The target is a DUF4760 domain-containing protein from Terriglobus. Its binding site is largely helical, combining exposed methionines with a stretch rich in arginine and lysine. All structures and binding changes here are computed predictions, with nothing measured in the lab.

The target sequence: MATTADAELILKLYEMRREPVMRDARKFVVMDFNPKSEADLLAVQRGMGSQENAWWRQTVTYWEMASTLCLHGALDAELYFDANMEVIAVYTKFYELYKQATGVDFMPQTAKLIAKTESAQKRVENRKKAIARSAELAAANAAKA

The starting 63-residue minibinder: MSEDDAMAIKDVIFHVMTKHEMKLSLDQTKDRVKLLIKGDPDLKAPPTDEEILDLVVEASRQI

Predicted starting complex, target first:
Amino acid sequence: MATTADAELILKLYEMRREPVMRDARKFVVMDFNPKSEADLLAVQRGMGSQENAWWRQTVTYWEMASTLCLHGALDAELYFDANMEVIAVYTKFYELYKQATGVDFMPQTAKLIAKTESAQKRVENRKKAIARSAELAAANAAKA
Amino acid sequence: MSEDDAMAIKDVIFHVMTKHEMKLSLDQTKDRVKLLIKGDPDLKAPPTDEEILDLVVEASRQI
């Protein structure tokens, strides 16, 4: 059950990710970066020194740290996922391609937290279904054009 | 609307909002969401336009 301390931590996490550099990083990862191949993903993930690599690392490590707090009981997992749709969006967007490209799990602490949290698992499936349906409609519209 | 349906619809909403870089109006977002969930057998009941719009407003506050 979530506490007042959990709520304060959620608000602190919100404040942290609204910092301008973090907003830029999150925009890149959530919206701009749409890898179509393993090579596209690896170019960013392994491109030390590039702005895109810095944005990737900042966003991924931010959510991974927050998920780790939940795993250690410092933050209620249900509250965390309720208040933060972005962590599921980031995880779902990349986890299959990342595993294919690297052979290891994407955001392993977040993956572990999702595996323990039935509501989060449903959120991943909801996101995957939305992505697939969106691609179907885009393909259908392109065929009509 | 059930909590499971509301959660599922919010997930669709967040996908639409981020895919379009938050450039859609609330009504445009609702219309896109409505199209994506049309005929979804996993929803317990089809949501009304007002229910979808309320969830769009709620989800927009999480970004």

Each variant makes substitutions in the baseline, the best binder so far. The residues that a binder position touches are always the target's.

Alanine 8, in the binder's first helix, grazes Asn126. Should alanine 8 to valine be avoided? Yes, predicted binding drops. Valine adds little contact, while binder Asp11 loses its hydrogen bond to Asn126 and binder Thr18 leaves Met31. The branched side chain may shift the helix.

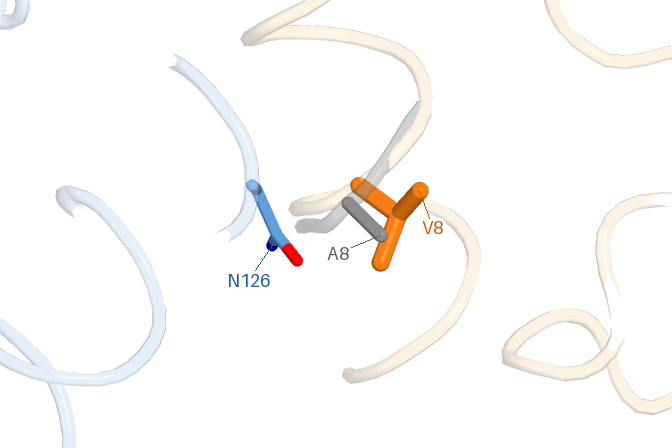
Alanine 8 to valine beside target Asn126, with the old side chain gray, the new orange and the target blue. Dashes in these pictures mark polar contacts in a single prediction; a bond that most other predictions lack is treated as absent in the text.

Binder Lys10 brushes Met85, Thr18 meets Val30 and Met31, and Leu35 meets Leu137. Binder Asp11 salt-bridges Arg123, hydrogen-bonds Asn126 and touches Arg127. Following lysine 10 to tyrosine, aspartate 11 to phenylalanine, threonine 18 to histidine and leucine 35 to arginine, how does binding compare? It is predicted to be far worse, with no reliable placement. Losing the aspartate's charge is one plausible cause.

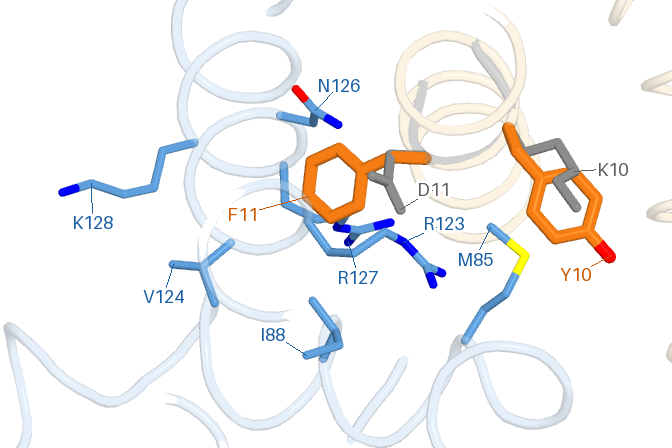
Binder Phe11 and Tyr10 overlaid on the baseline pose, near target Met85, Arg123 and Arg127.

Binder Glu21, in a loop, rests on Met31 near Asp32. Does glutamate 21 to glycine favour or disfavour binding? It favours predicted binding and enters the baseline. Glycine only skims Met31, and the backbone of binder Leu36 gains a hydrogen bond to Arg133. Relieving repulsion between two acids probably outweighs the lost packing.

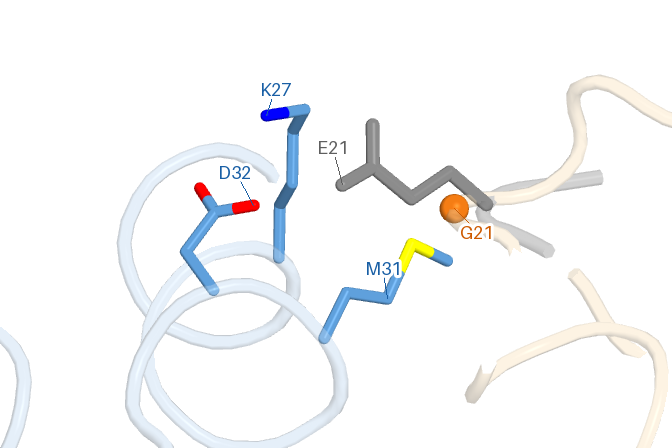
Glutamate 21 to glycine near target Met31 and Asp32.

Binder Phe14 lies against Met85, Glu86 and Ala89, Asp11 pairs with Arg123, and Asp4 and Leu35 graze Lys122 and Leu137 respectively. Should combining aspartate 4 to glutamate, aspartate 11 to phenylalanine, phenylalanine 14 to serine and leucine 35 to isoleucine be avoided? Yes, computed binding falls steeply, leaving the pose uncertain. Removing a salt bridge and a packed ring likely matters more than the conservative substitutions.

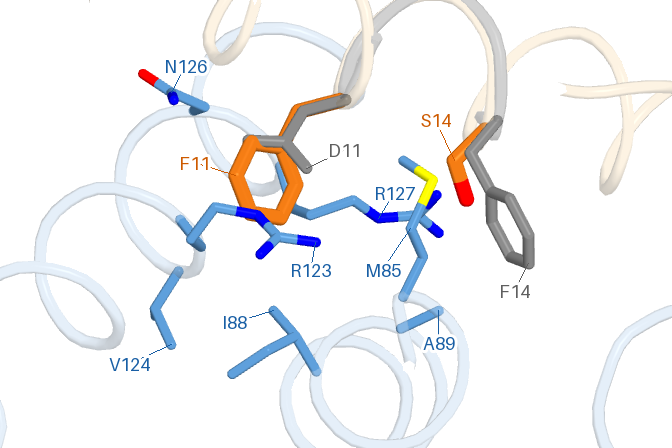
Binder Phe11 and Ser14 overlaid on the baseline pose, near target Met85 and Arg123.

Binder Met22 leans on Met31. Following methionine 22 to leucine, how does the variant compare? It is predicted to bind comparably, so the baseline stays. Leucine keeps that contact, suggesting either hydrophobic residue serves. Binder Asp4 gains a salt bridge to Lys122 and Thr18 a hydrogen bond to Arg127, without evident benefit.

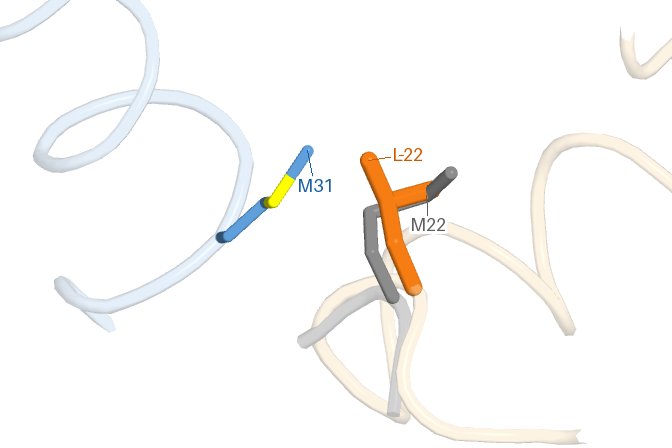
Methionine 22 to leucine beside target Met31.

Binder Asp11 sits among Arg123, Asn126 and Arg127. Does aspartate 11 to lysine favour or disfavour binding? It strongly disfavours modelled binding, and no dependable pose emerges. This substitution isolates the position: a positive side chain presumably forfeits the salt bridge and repels the arginines.

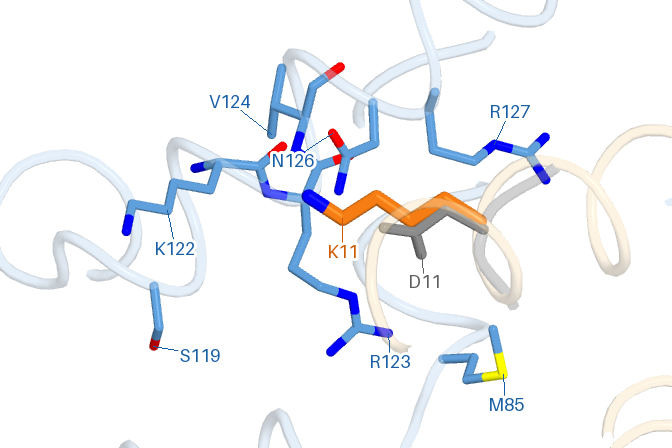
Binder Lys11 overlaid on the baseline pose, near target Arg123, Asn126 and Arg127.

Binder Ala8 skims Asn126, Phe14 covers the Met85 patch, Gly21 skims Met31, and the Lys38 backbone hydrogen-bonds Arg133. Should alanine 8 to methionine, phenylalanine 14 to glutamine, glycine 21 to serine and lysine 38 to methionine together be avoided? Yes, predicted binding drops sharply, with no trustworthy placement. Losing the ring may contribute, though its effect is not isolated.

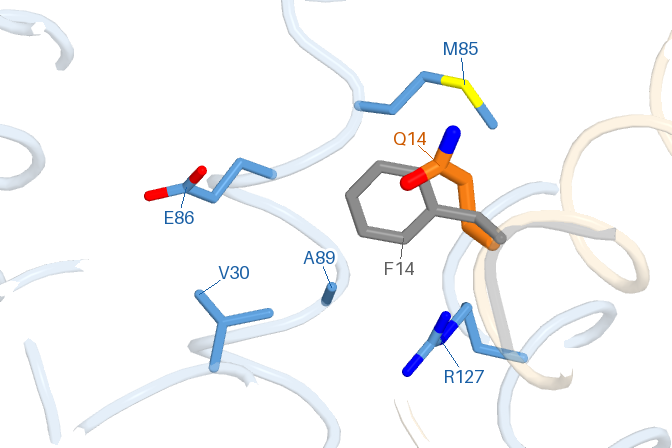
Binder Gln14 overlaid on the baseline pose, near target Met85, Glu86 and Ala89.

Binder Thr18 touches Val30. Following threonine 18 to tyrosine, how does binding compare? It is computed to be similar, and threonine stays. Tyrosine reaches Ala89 as well as Val30, but binder Phe14 loses Glu86 and Ala89, and binder Gln62 loses Met85. The larger ring seems merely to trade contacts.

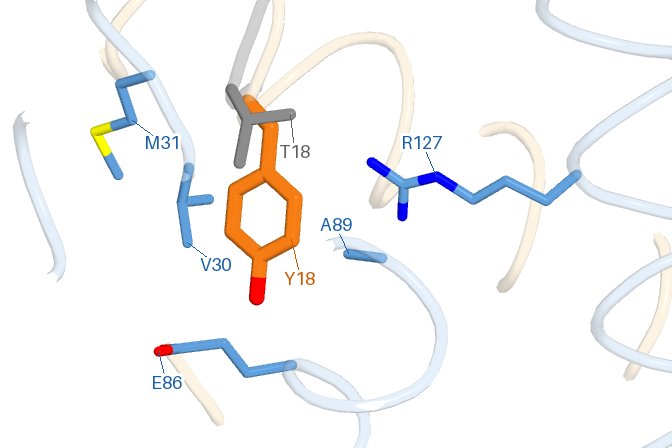
Threonine 18 to tyrosine near target Val30 and Ala89.

Binder Ala8 still grazes Asn126, and Phe14 meets Met85, Glu86 and Ala89. Does alanine 8 to leucine with phenylalanine 14 to histidine favour or disfavour binding? The pair greatly favours predicted binding and is carried forward. Leucine settles against Asn126, while histidine keeps Met85 and hydrogen-bonds Arg127. Leucine reaches further than valine and suits helices better, and a polar ring may suit the arginine, but neither can be credited alone.

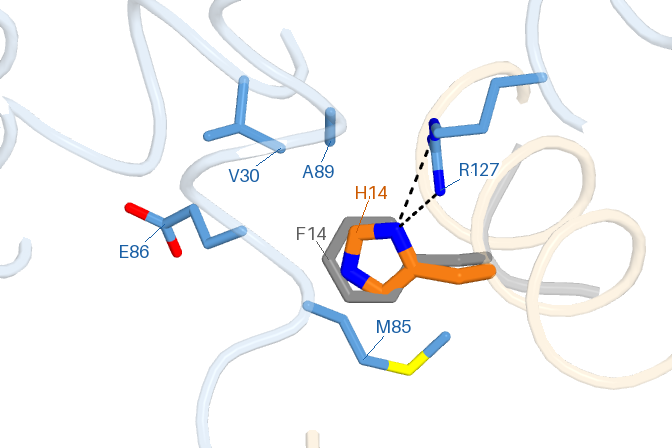
Phenylalanine 14 to histidine near target Met85 and Arg127.

Binder Leu8 contacts Asn126, Thr18 contacts Val30 and Met31, Leu36 contacts Arg133 and Ser134, and Asp40 salt-bridges Lys129. Should combining leucine 8 to valine, threonine 18 to valine, leucine 36 to lysine and aspartate 40 to histidine be avoided? Yes, expected binding is much weaker and the pose unresolved. Adding a lysine and removing an acid probably both clash with this basic surface.

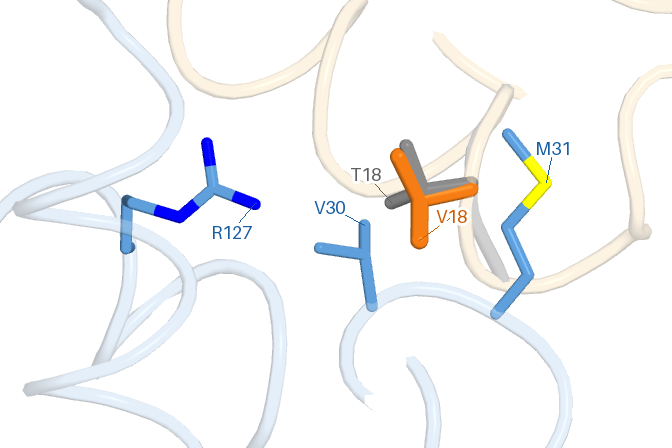
Binder Val18 overlaid on the baseline pose, near target Val30 and Met31.

Binder His15 touches Ala130 and Ile131 and hydrogen-bonds Ser134, Asp4 brushes Lys122, and Asp40 and Asp42 pair with Lys129. Following aspartate 4 to glutamate, histidine 15 to methionine, aspartate 40 to glutamate and aspartate 42 to histidine, how does the variant compare? It is predicted to bind far worse and cannot be placed reliably. Losing the histidine's hydrogen bond and a loop charge could explain this.

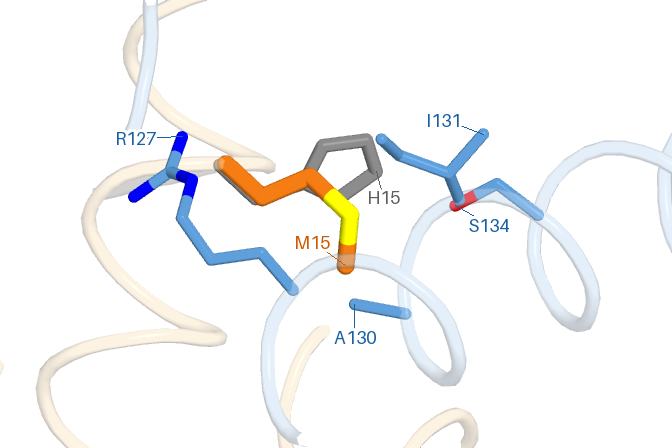
Binder Met15 overlaid on the baseline pose, near target Ala130, Ile131 and Ser134.

Binder His14 engages Met85 and Arg127, Lys19 rests on Ser134, Asp4 grazes Lys122 and Lys10 grazes Met85. Do aspartate 4 to glutamate, lysine 10 to leucine, histidine 14 to tyrosine and lysine 19 to glutamine together favour or disfavour binding? They heavily disfavour computed binding. In the binder, Glu4 has no stable partner, Leu10 and Gln19 make glancing contacts, and Tyr14 packs as phenylalanine does, without the bond to Arg127. This supports a role for that bond without proving it.

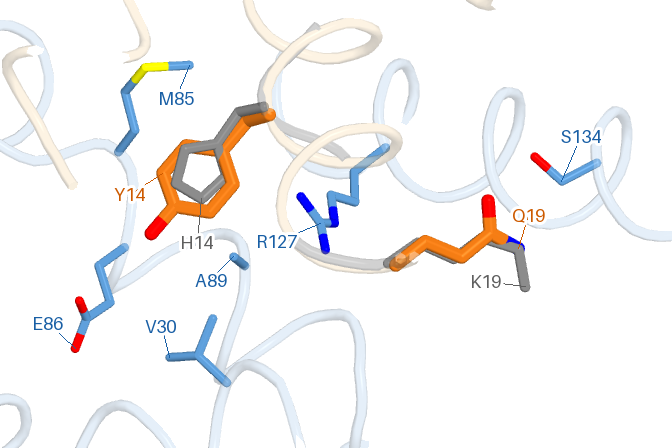
Histidine 14 to tyrosine and lysine 19 to glutamine near target Met85, Arg127 and Ser134.

Binder Arg61, in the third helix, has no lasting target contact. Should arginine 61 to phenylalanine be avoided? Yes, predicted binding drops. Phenylalanine finds no partner either, so the contacts do not explain the result.

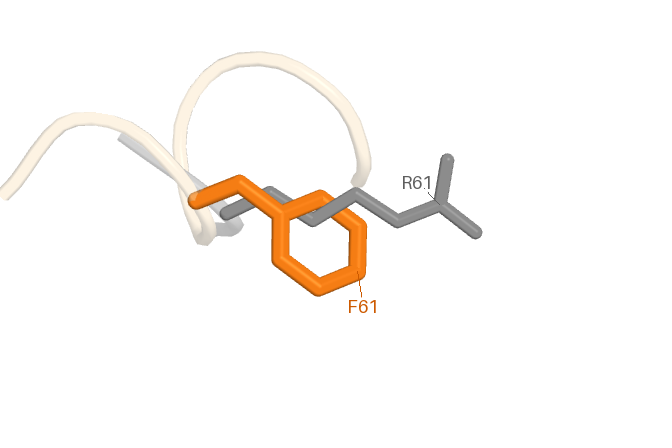
Arginine 61 to phenylalanine, with no target residue close enough to draw.

Binder positions 20, 26, 32 and 59 make no consistent target contact. Following histidine 20 to tyrosine, leucine 26 to lysine, arginine 32 to glutamate and alanine 59 to valine, how does binding compare? It is modelled as better, and all four join the baseline. Of these, only Val59 reaches the target, at Met85. Binder Lys10 now also presses on Met85, while Gln62 meets Ala83 and hydrogen-bonds the Asp82 backbone. Fuller packing here is a plausible reason, though the other substitutions may contribute.

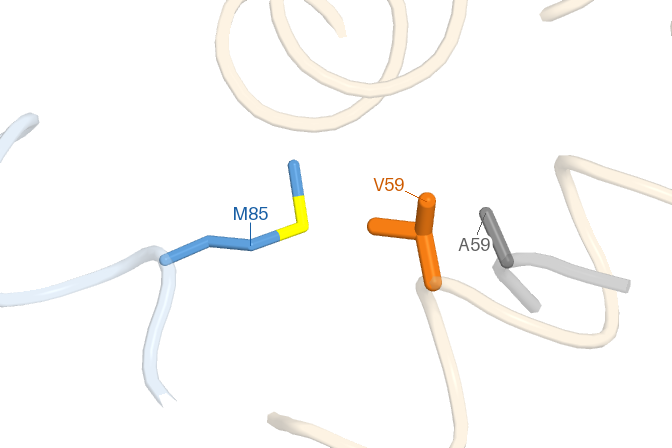
Alanine 59 to valine beside target Met85.

Binder Met7 lies on Lys122 and Arg123, Asp11 bonds with Arg123 and Asn126, Met22 touches Met31, and the Arg61 backbone hydrogen-bonds target Tyr14. Do methionine 7 to isoleucine, aspartate 11 to methionine, methionine 22 to glutamine and arginine 61 to glutamate together favour or disfavour binding? They strongly disfavour predicted binding. Binder Ile7 keeps only Arg123, Gln22 leaves Met31, and Glu61 scarcely reaches target Tyr14. Binder Met11 spreads across Ile88, Arg123, Asn126 and Arg127, but that packing apparently cannot replace the salt bridge and other lost contacts.

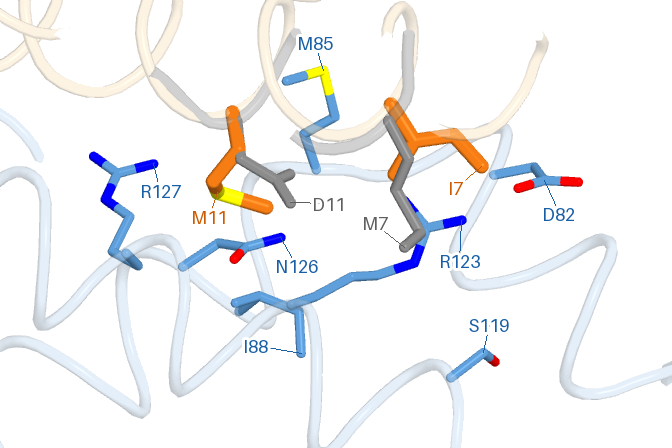
Aspartate 11 to methionine and methionine 7 to isoleucine near target Ile88, Arg123 and Asn126.

Binder Ile37 lightly touches Arg133. Should isoleucine 37 to lysine be avoided? Yes, computed binding falls sharply, with no credible pose. So slight a contact hardly explains this, but repulsion from target Arg133 or a disturbed binder fold might.

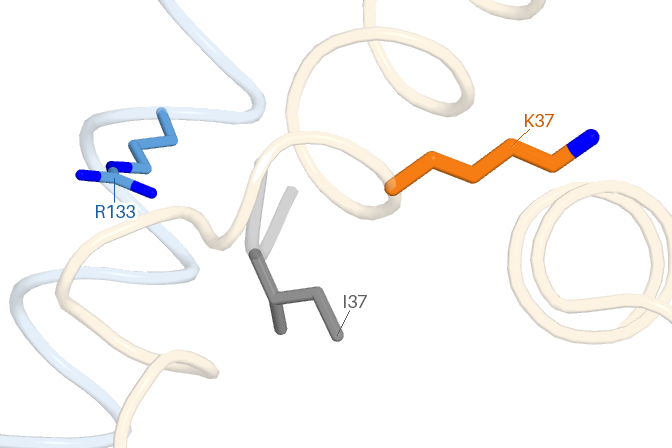
Binder Lys37 overlaid on the baseline pose, beside target Arg133.

The best design carries Leu8, His14, Tyr20, Gly21, Lys26, Glu32 and Val59. It has a confidently modelled interface and is predicted to bind far better than the start.

Its sequence: MSEDDAMLIKDVIHHVMTKYGMKLSKDQTKDEVKLLIKGDPDLKAPPTDEEILDLVVEVSRQI

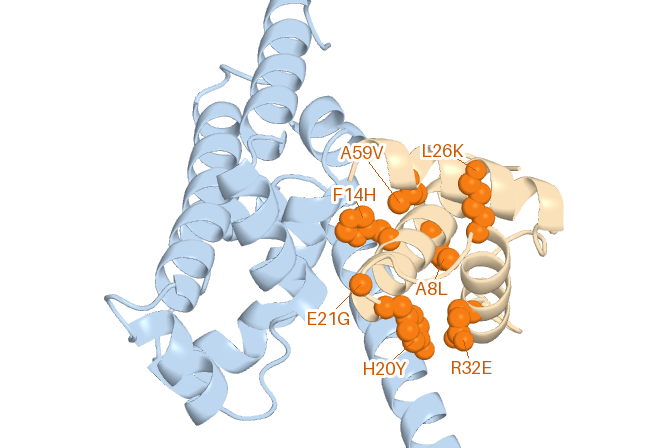
The final complex, with the target pale blue, the binder pale orange and substituted side chains as orange spheres.

The predictions favour a first helix with aspartate at 11 facing target Arg123, histidines at 14 and 15 hydrogen-bonding Arg127 and Ser134, and leucine at 8 against Asn126. Around it, they favour loop acids at 40 and 42 beside Lys129, threonine at 18 against Val30, and hydrophobic side chains at 22, 36 and 59 against Met31, Arg133 and Met85 respectively. Many of these preferences rest on combined substitutions. Single substitutions give the clearest warnings: avoid lysine at 11 or 37 near the target's arginines, glutamate at 21 near its Asp32, valine at 8 and phenylalanine at 61.